Variants of a nanobody against cryptochrome DASH

The target is the photolyase/cryptochrome alpha/beta domain of Synechocystis sp. cryptochrome DASH: PTVLVWFRNDLRLHDHEPLHRALKSGLAITAVYCYDPRQFAQTHQGFAKTGPWRSNFLQQSVQNLAESLQKVGNKLLVTTGLPEQVIPQIAKQINAKTIYYHREVTQEELDVERNLVKQLTILGIEAKGYWGSTL

The starting nanobody, numbered sequentially along its chain: EVQLLESGGGEVQPGGSLRLSCAASGFTGSYDISSWYRQAPGKQREWVSVIFDKGYTSYAESVKGRFTISRDNAKNTLYLQMSSLRAEDTAVYYCAKMRVRLGGLYIYWGQGTLVTVKP

Folding the sequences together gives this model.
């Protein structure tokens, strides 16, 4: 069996509780980051942009995380979509036992977590959310 | 070069219906997600709906049950069927396409089309 680590705003490996817990499971880990279309409504500052969004801090952080995972023999699956739909779909496809993630505090992120957990419960997949060191 | 062109906006009475279209040119990507956003006067742009390359759809709670997103791949056209329109649906509606390639995010925006729901 496999476990999934869902990276959200916690785009780093050090002091990453969900990753630490996933590693303690001894199971194969699939790491996922999902660009959520809801997050990008406010990045458009009055003009449309096309092409690669390469200088953005978020994209650079995702790239750095992917490189860090590659150094330890893993990889980051990067996708786009609503996390509460996409993450359970990936979890089902890889037959994941457990999803590990960092818990967030804004109302929007709590709603995503609630809906994600509902979908995982339907699929029989365990959800384990952890608080970060900055609680 | 990717271009997105919205159409179908206009004035409508409360309870009415409109169908928005977003024609894509210069773009034949598979595995995209396509979305509608809107921006009401004086408000931040907000997400409305998404359709995935494989056909899954999702909607903001405020429009669920009233709006339907769809697409016609042969015409490279995205649609938003809006029904039971309310005053709070008045906004400029934008289509967008997002894709991830080599870990990078590409976002393409349309110019917008105005929907006005008269009281």
């Amino acid at each position: 069996p496999t476990v999934l680590v869902w990276f959200r705003n916690d785009l780093r490996l050090h002091d990453h509780e969900p990753l630490h817990r996933a590693l303690k499971s001894g199971l194969a880990i699939t790491a996922v980051y999902c660009y959520d279309p809801r997050q990008f409504a406010q990045t458009h500052q009055g003009f449309a942009k096309t092409g690669p969004w390469r200088s953005n801090f978020l994209q650079q952080s995702v790239q750095n995380l992917a490189e860090s995972l590659q150094k330890v023999g893993n990889k980051l699956l990067v996708t786009t979509g609503l996390p509460e739909q996409v993450i359970p779909q990936i979890a089902k496809q890889i037959n994941a036992k457990t999803i590990y993630y960092h818990r967030e505090v804004t109302q929007e992120e709590l709603d995503v977590e609630r809906n994600l957990v509902k979908q995982l419960t339907i699929l029989g997949i365990e959800a384990k959310g952890y608080w970060g060191s900055t609680l | 070069e990717v271009q997105l062109l919205e159409s179908g906006g206009g004035e409508v009475q409360p309870g009415g219906s409109l169908r928005l279209s977003c024609a894509a040119s210069g773009f034949t990507g598979s595995y995209d997600i396509s979305s509608w956003y809107r921006q009401a006067p004086g408000k931040q742009r907000e997400w409305v709906s998404v359709i995935f390359d494989k056909g899954y759809t999702s909607y903001a709670e405020s429009v669920k049950g009233r709006f339907t997103i769809s697409r016609d791949n042969a015409k490279n056209t995205l649609y938003l069927q809006m029904s039971s329109l309310r005053a709070e649906d008045t906004a400029v509606y934008y289509c967008a396409k997002m894709r991830v390639r080599l870990g990078g995010l590409y976002i393409y925006w349309g110019q917008g089309t105005l929907v006005t729901v008269k009281p």

All structures and outcomes here are computed predictions, and none has been confirmed by experiment.

1. Q: What follows from methionine in place of Ser35 and tyrosine in place of Val100? The nanobody's Ser35 grazes target Pro37, while Val100, in CDR3, rests on target strand residues Tyr35, Val78, Thr79 and Thr80. A: Predicted affinity falls, so the starting design remains the parent. The variant cannot be placed reliably on the target. Either larger side chain might crowd the interface.

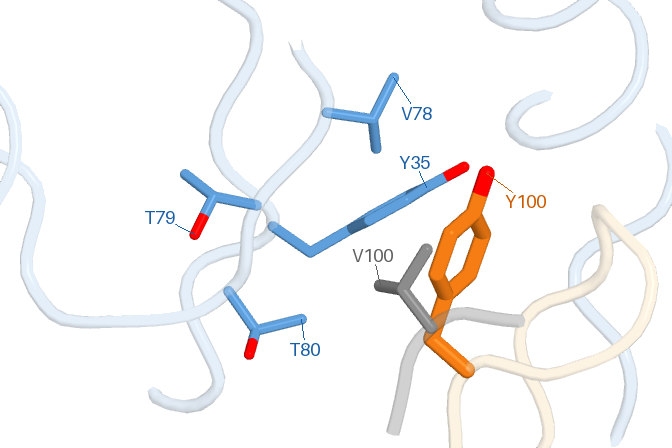
Tyrosine in place of Val100 near target Tyr35, Val78 and Thr80, with the old side chain gray, the new one orange and target residues blue. Each close-up shows one of several predicted models, with close polar atoms joined by dashes; the text counts only contacts that most of the models share.

2. Q: Tyr106 in CDR3 contacts target Pro52 and hydrogen-bonds to target Arg54. What does tryptophan in its place do? A: It is predicted to be tolerated, and the parent stays. Trp106 only brushes target Gly46, but new contacts elsewhere may offset those lost.

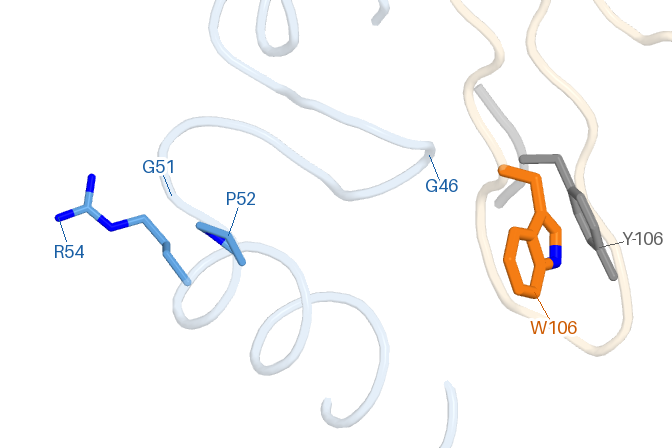
Tryptophan in place of Tyr106, with target Gly46, Pro52 and Arg54.

3. Q: What about serine in place of Tyr56 and phenylalanine in place of Met98? Tyr56, in CDR2, touches target Gln89, and Met98, in CDR3, meets target Pro37 and Phe40. A: Predicted affinity hardly moves, and neither mutation is kept. Ser56 has no stable partner, while Phe98 retains both of methionine's. The mutations may each be neutral or may cancel.

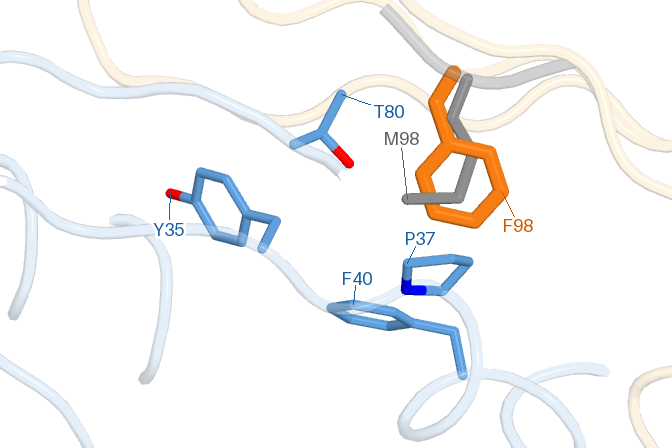
Phenylalanine in place of Met98, with target Pro37 and Phe40.

4. Q: Suppose phenylalanine in place of Met98 comes with asparagine in place of Tyr106. What happens, given that Met98 touches target Pro37 and Phe40, and Tyr106 target Pro52 and Arg54? A: Predicted affinity rises slightly, and this variant becomes the parent. Asn106 skims target Pro52, Trp53 and Arg54. Phe98 lies against the same proline and phenylalanine rings, which plausibly suit an aromatic partner, though neither mutation can be credited alone.

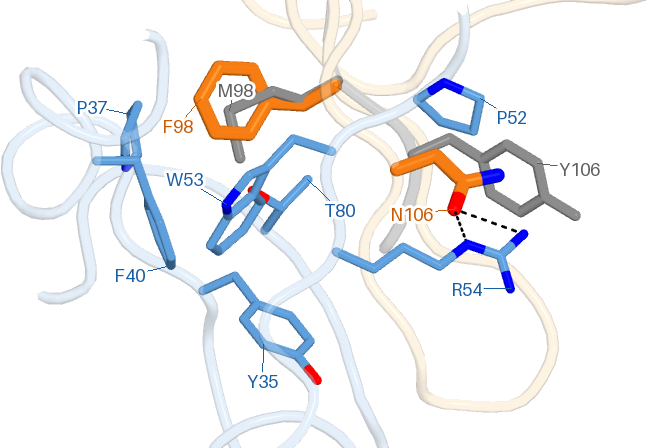
Phenylalanine in place of Met98 and asparagine in place of Tyr106, with target Pro37, Phe40, Pro52 and Arg54.

5. Q: Gly104 in CDR3 lightly touches target Tyr35 and Gln59. How does isoleucine fare in its place? A: Predicted affinity rises sharply, and Ile104 is carried forward. It only grazes target Gln59 and Gln63, so direct contacts do not explain the gain. The nanobody shifts on the target, and a branched residue replacing flexible glycine may steady the loop.

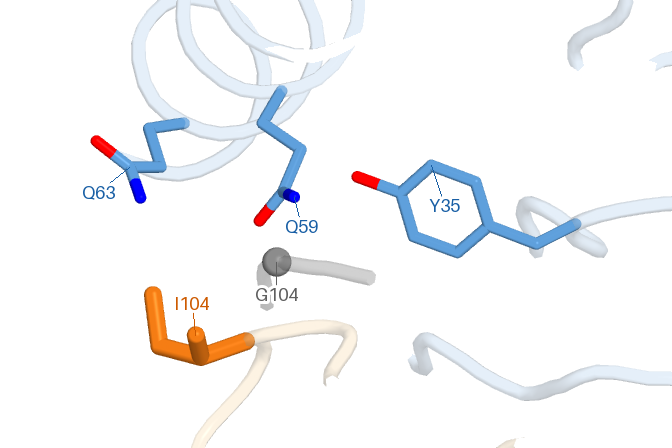
Isoleucine in place of Gly104, with target Tyr35, Gln59 and Gln63.

6. Q: What comes of leucine in place of Ile33 and asparagine in place of Gly103? Ile33, in CDR1, sits against target Pro37, Thr80 and Gly81, and Gly103, in CDR3, brushes target Val78. A: The pair is predicted to be slightly damaging and is dropped. Asn103 contacts target Val78 and makes a backbone hydrogen bond to target Tyr35, but Leu33 loses target Gly81. Lost CDR2 packing against target Leu82 may contribute.

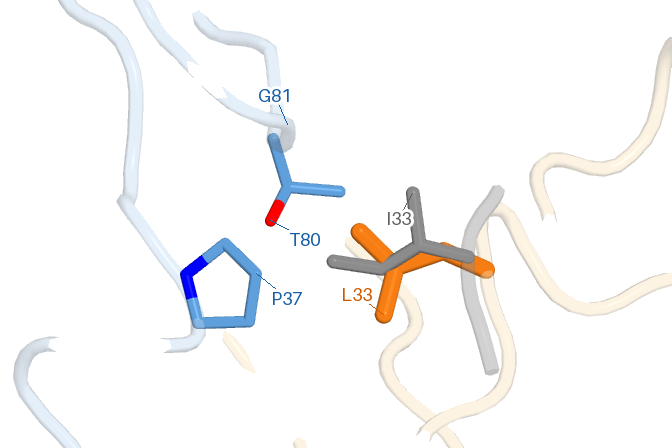
Leucine in place of Ile33, with target Pro37, Thr80 and Gly81.

7. Q: Val100 now covers target Val78, Thr79 and Thr80, and Ile104 skims target Gln59 and Gln63. What do histidine in place of Val100 and lysine in place of Ile104 do? A: Predicted affinity falls steeply, so the parent stands. His100 loses target Thr79, Lys104 still makes only glancing contact, and CDR1 loses target Thr80 and Gly81. One or both positions may prefer a branched, nonpolar side chain.

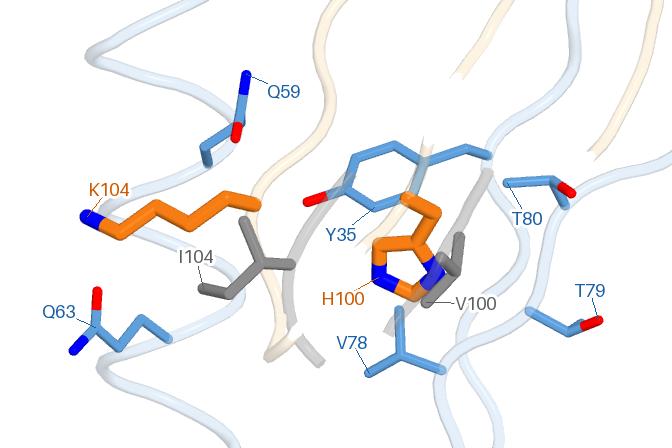
Histidine in place of Val100 and lysine in place of Ile104, with target Gln59, Gln63, Val78 and Thr80.

8. Q: Ile107 in CDR3 leans on target Phe40. What is the effect of glutamate in its place? A: It is predicted to be severely damaging and is discarded. Glu107 leaves that ring to touch target Thr50 and hydrogen-bond to target Ser55, and the nanobody's Phe98 loses target Pro37. A charge is probably costly beside this hydrophobic patch.

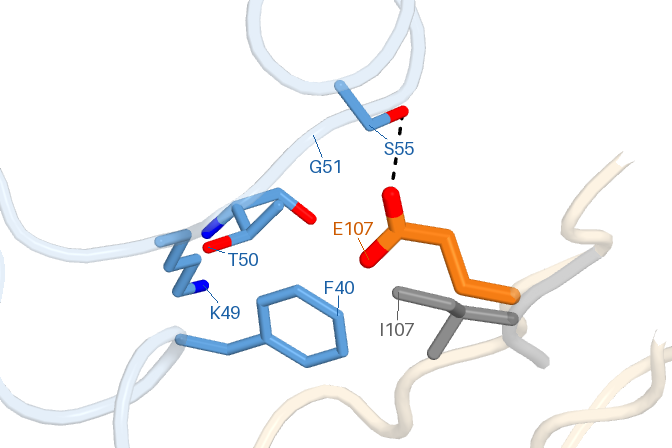
Glutamate in place of Ile107, with target Phe40, Thr50 and Ser55.

9. Q: What results from isoleucine in place of both Phe52 and Leu105? Phe52, in CDR2, spans target Gly81, Leu82, Gln85 and Val86. Leu105, in CDR3, contacts target Tyr35 and Phe40, with a backbone hydrogen bond to target Gln59. A: A large fall in predicted affinity leaves the parent unchanged. The nanobody shifts, and Ile105 keeps leucine's partners while Ile52 retains only target Leu82. Losing the broad ring at 52 seems the likelier cause.

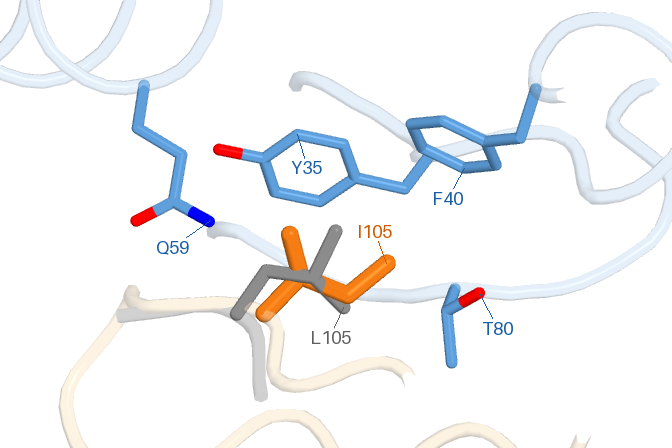
Isoleucine in place of Leu105, with target Tyr35, Phe40 and Gln59.

10. Q: Ile33 touches target Pro37, Thr80 and Gly81. What does leucine in its place do alone? A: Predicted affinity is about level, and Ile33 stays. The nanobody shifts and Leu33 gives up target Gly81, apparently a dispensable contact. This suggests that the slight loss in variant 6 involves Asn103.

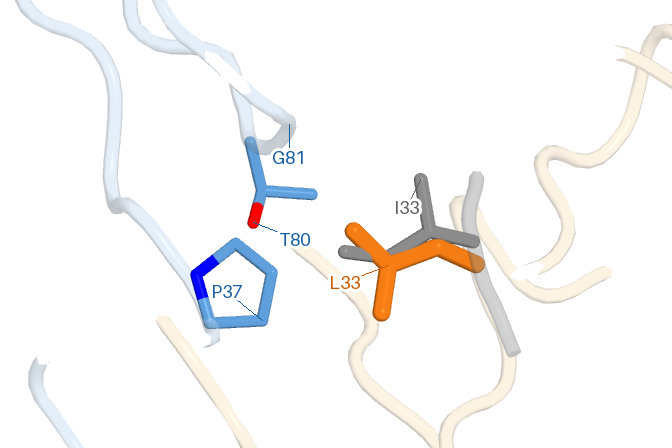
Leucine in place of Ile33, beside target Pro37, Thr80 and Gly81.

11. Q: Phe98 rests on target Pro37 and Phe40, and Gly103 grazes target Val78. How do serine in place of Phe98 and isoleucine in place of Gly103 fare? A: They are predicted to be damaging and are not kept. In a shifted arrangement, Ile103 reaches target Gln63, Ala66 and Val78, and its backbone hydrogen-bonds to target Tyr35. Ser98 scarcely reaches target Phe40, and the missing ring probably outweighs those gains.

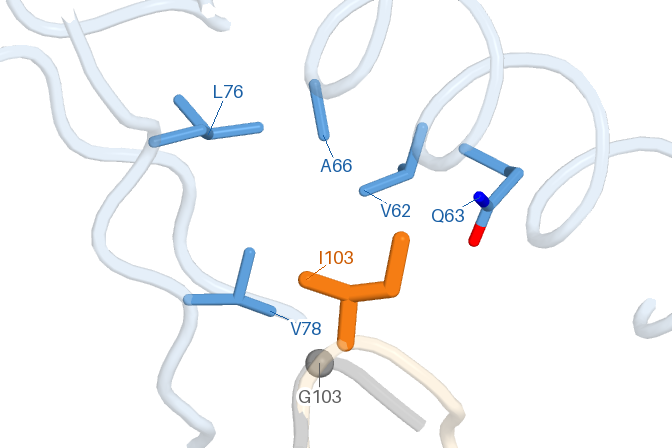
Isoleucine in place of Gly103, with target Gln63, Ala66 and Val78.

12. Q: What about glutamine in place of Ile33 and aspartate in place of Gly103? Ile33 meets target Pro37, Thr80 and Gly81, while Gly103 just reaches target Val78. A: Predicted affinity falls heavily, and the parent is retained. Gln33 holds only target Pro37, and Asp103 lies against target Val78. Both bring polar groups to nonpolar side chains, where shedding water is likely to go unrepaid.

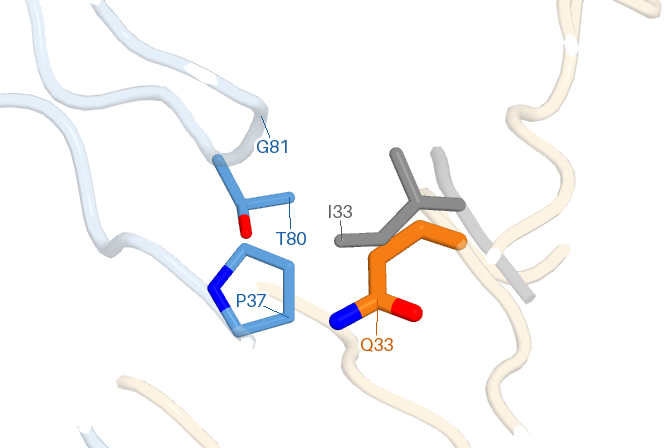
Glutamine in place of Ile33, with target Pro37, Thr80 and Gly81.

13. Q: Ile33 contacts target Pro37, Thr80 and Gly81, and Ile107 contacts target Phe40. What follows from leucine in place of Ile33 with tyrosine in place of Ile107? A: Predicted affinity falls, and the pair is dropped. Leu33 again loses target Gly81, while Tyr107 touches target Phe40, Thr43 and Phe47. Since Leu33 alone is tolerated, tyrosine is the likelier cause. Its bulk may disturb CDR3, where Leu105 loses its hydrogen bond to target Gln59.

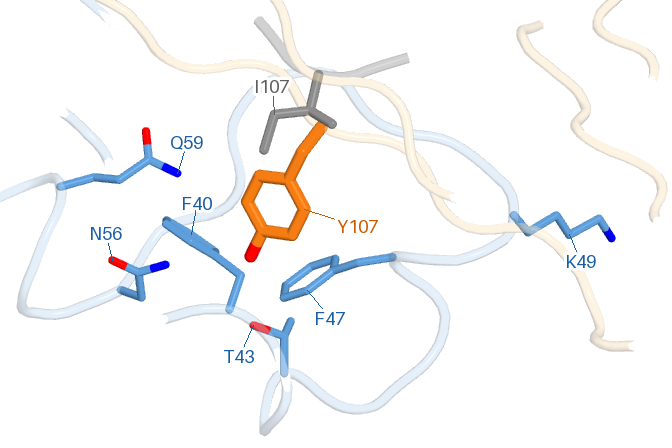
Tyrosine in place of Ile107, with target Phe40, Thr43 and Phe47.

14. Q: What does tyrosine do in place of both Phe52 and Gly103? Phe52 lies across target Gly81, Leu82, Gln85 and Val86, and Gly103 brushes target Val78. A: The pair is predicted to be advantageous and gives the new parent. Tyr52 keeps most of the ring's packing and adds hydrogen bonds to target Gln85 and the backbone of target Leu82. Tyr103 contacts target Gln63, Ala66 and Val78, with a backbone hydrogen bond to target Tyr35. Either the added bonds or the wider coverage could be responsible.

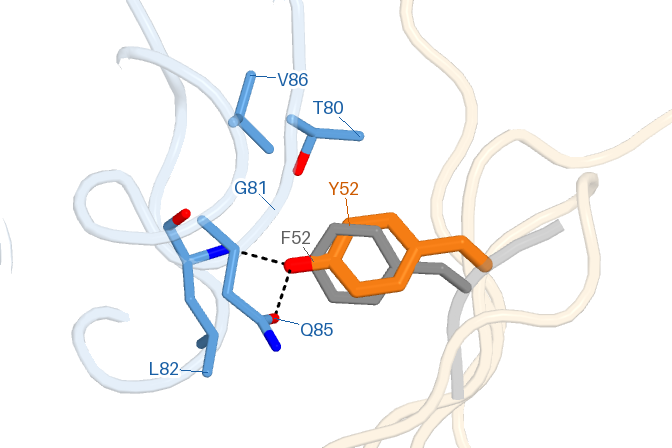
Tyrosine in place of Phe52, with target Gly81, Leu82, Gln85 and Val86.

15. Q: In CDR3, Leu102 skims target Val78 and Ile107 rests on target Phe40. What happens with glycine in place of Leu102 and valine in place of Ile107? A: The mutations are predicted to be tolerated together, and the parent stays. Gly102 still grazes target Val78, while Val107 only brushes target Lys49 and Thr50. Position 107 can apparently forgo target Phe40, perhaps helped by a new salt bridge from the nanobody's Glu1 to target Lys49.

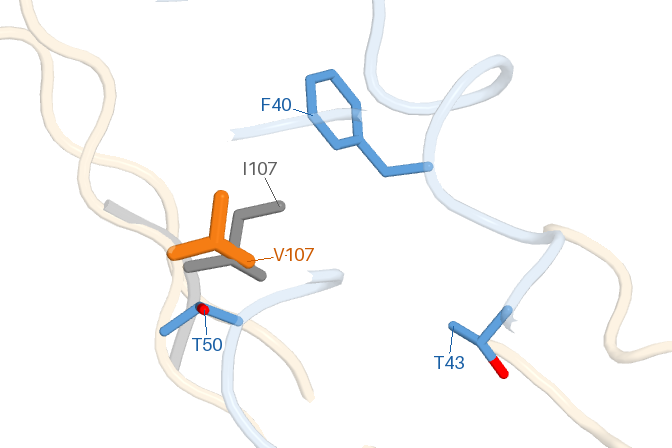
Valine in place of Ile107, with target Phe40, Thr43 and Thr50.

16. Q: What do threonine in place of Leu105 and serine in place of Ile107 do? Both old residues touch target Phe40, and Leu105 also contacts target Tyr35 and hydrogen-bonds through its backbone to target Gln59. A: Predicted affinity falls sharply, so neither is kept. Thr105 preserves those contacts and adds target Phe47, but Ser107 merely grazes target His44, Phe47 and Ala48. Two small polar side chains probably bury the aromatic patch poorly.

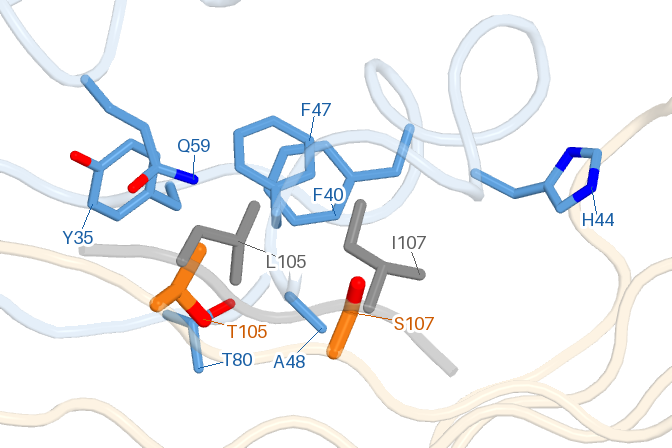
Threonine in place of Leu105 and serine in place of Ile107, with target Tyr35, Phe40, Phe47 and Gln59.

The best design is variant 14, which carries Tyr52, Phe98, Tyr103, Ile104 and Asn106 and has a predicted affinity far above the start's: EVQLLESGGGEVQPGGSLRLSCAASGFTGSYDISSWYRQAPGKQREWVSVIYDKGYTSYAESVKGRFTISRDNAKNTLYLQMSSLRAEDTAVYYCAKFRVRLYILNIYWGQGTLVTVKP

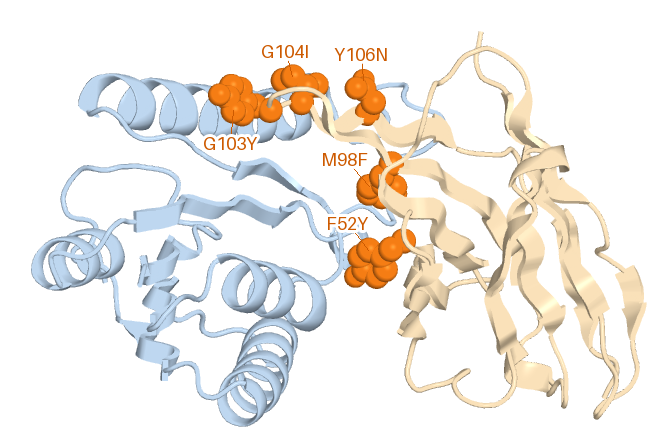
The final complex, with the target pale blue, the nanobody pale orange and side chains that differ from the start as orange spheres.

The predictions favor nonpolar cover for target Tyr35, Pro37, Phe40 and Val78 to Thr80. On the nanobody, that means isoleucine or leucine at 33, phenylalanine or methionine at 98, valine at 100, leucine at 105, and isoleucine or perhaps valine at 107. Isoleucine at 104 gives the clearest single gain despite little contact. Tyrosines at 52 and 103 are favored as a pair, combining packing with hydrogen bonds. Framework Tyr37 and Trp47 also contact the target, though their alternatives are untested.

The predictions disfavor glutamate at 107, and probably tyrosine there too. Paired mutations also caution against removing the ring at 52, enlarging Val100, or putting polar side chains at 33, 98 and 103 to 105, even when new contacts appear.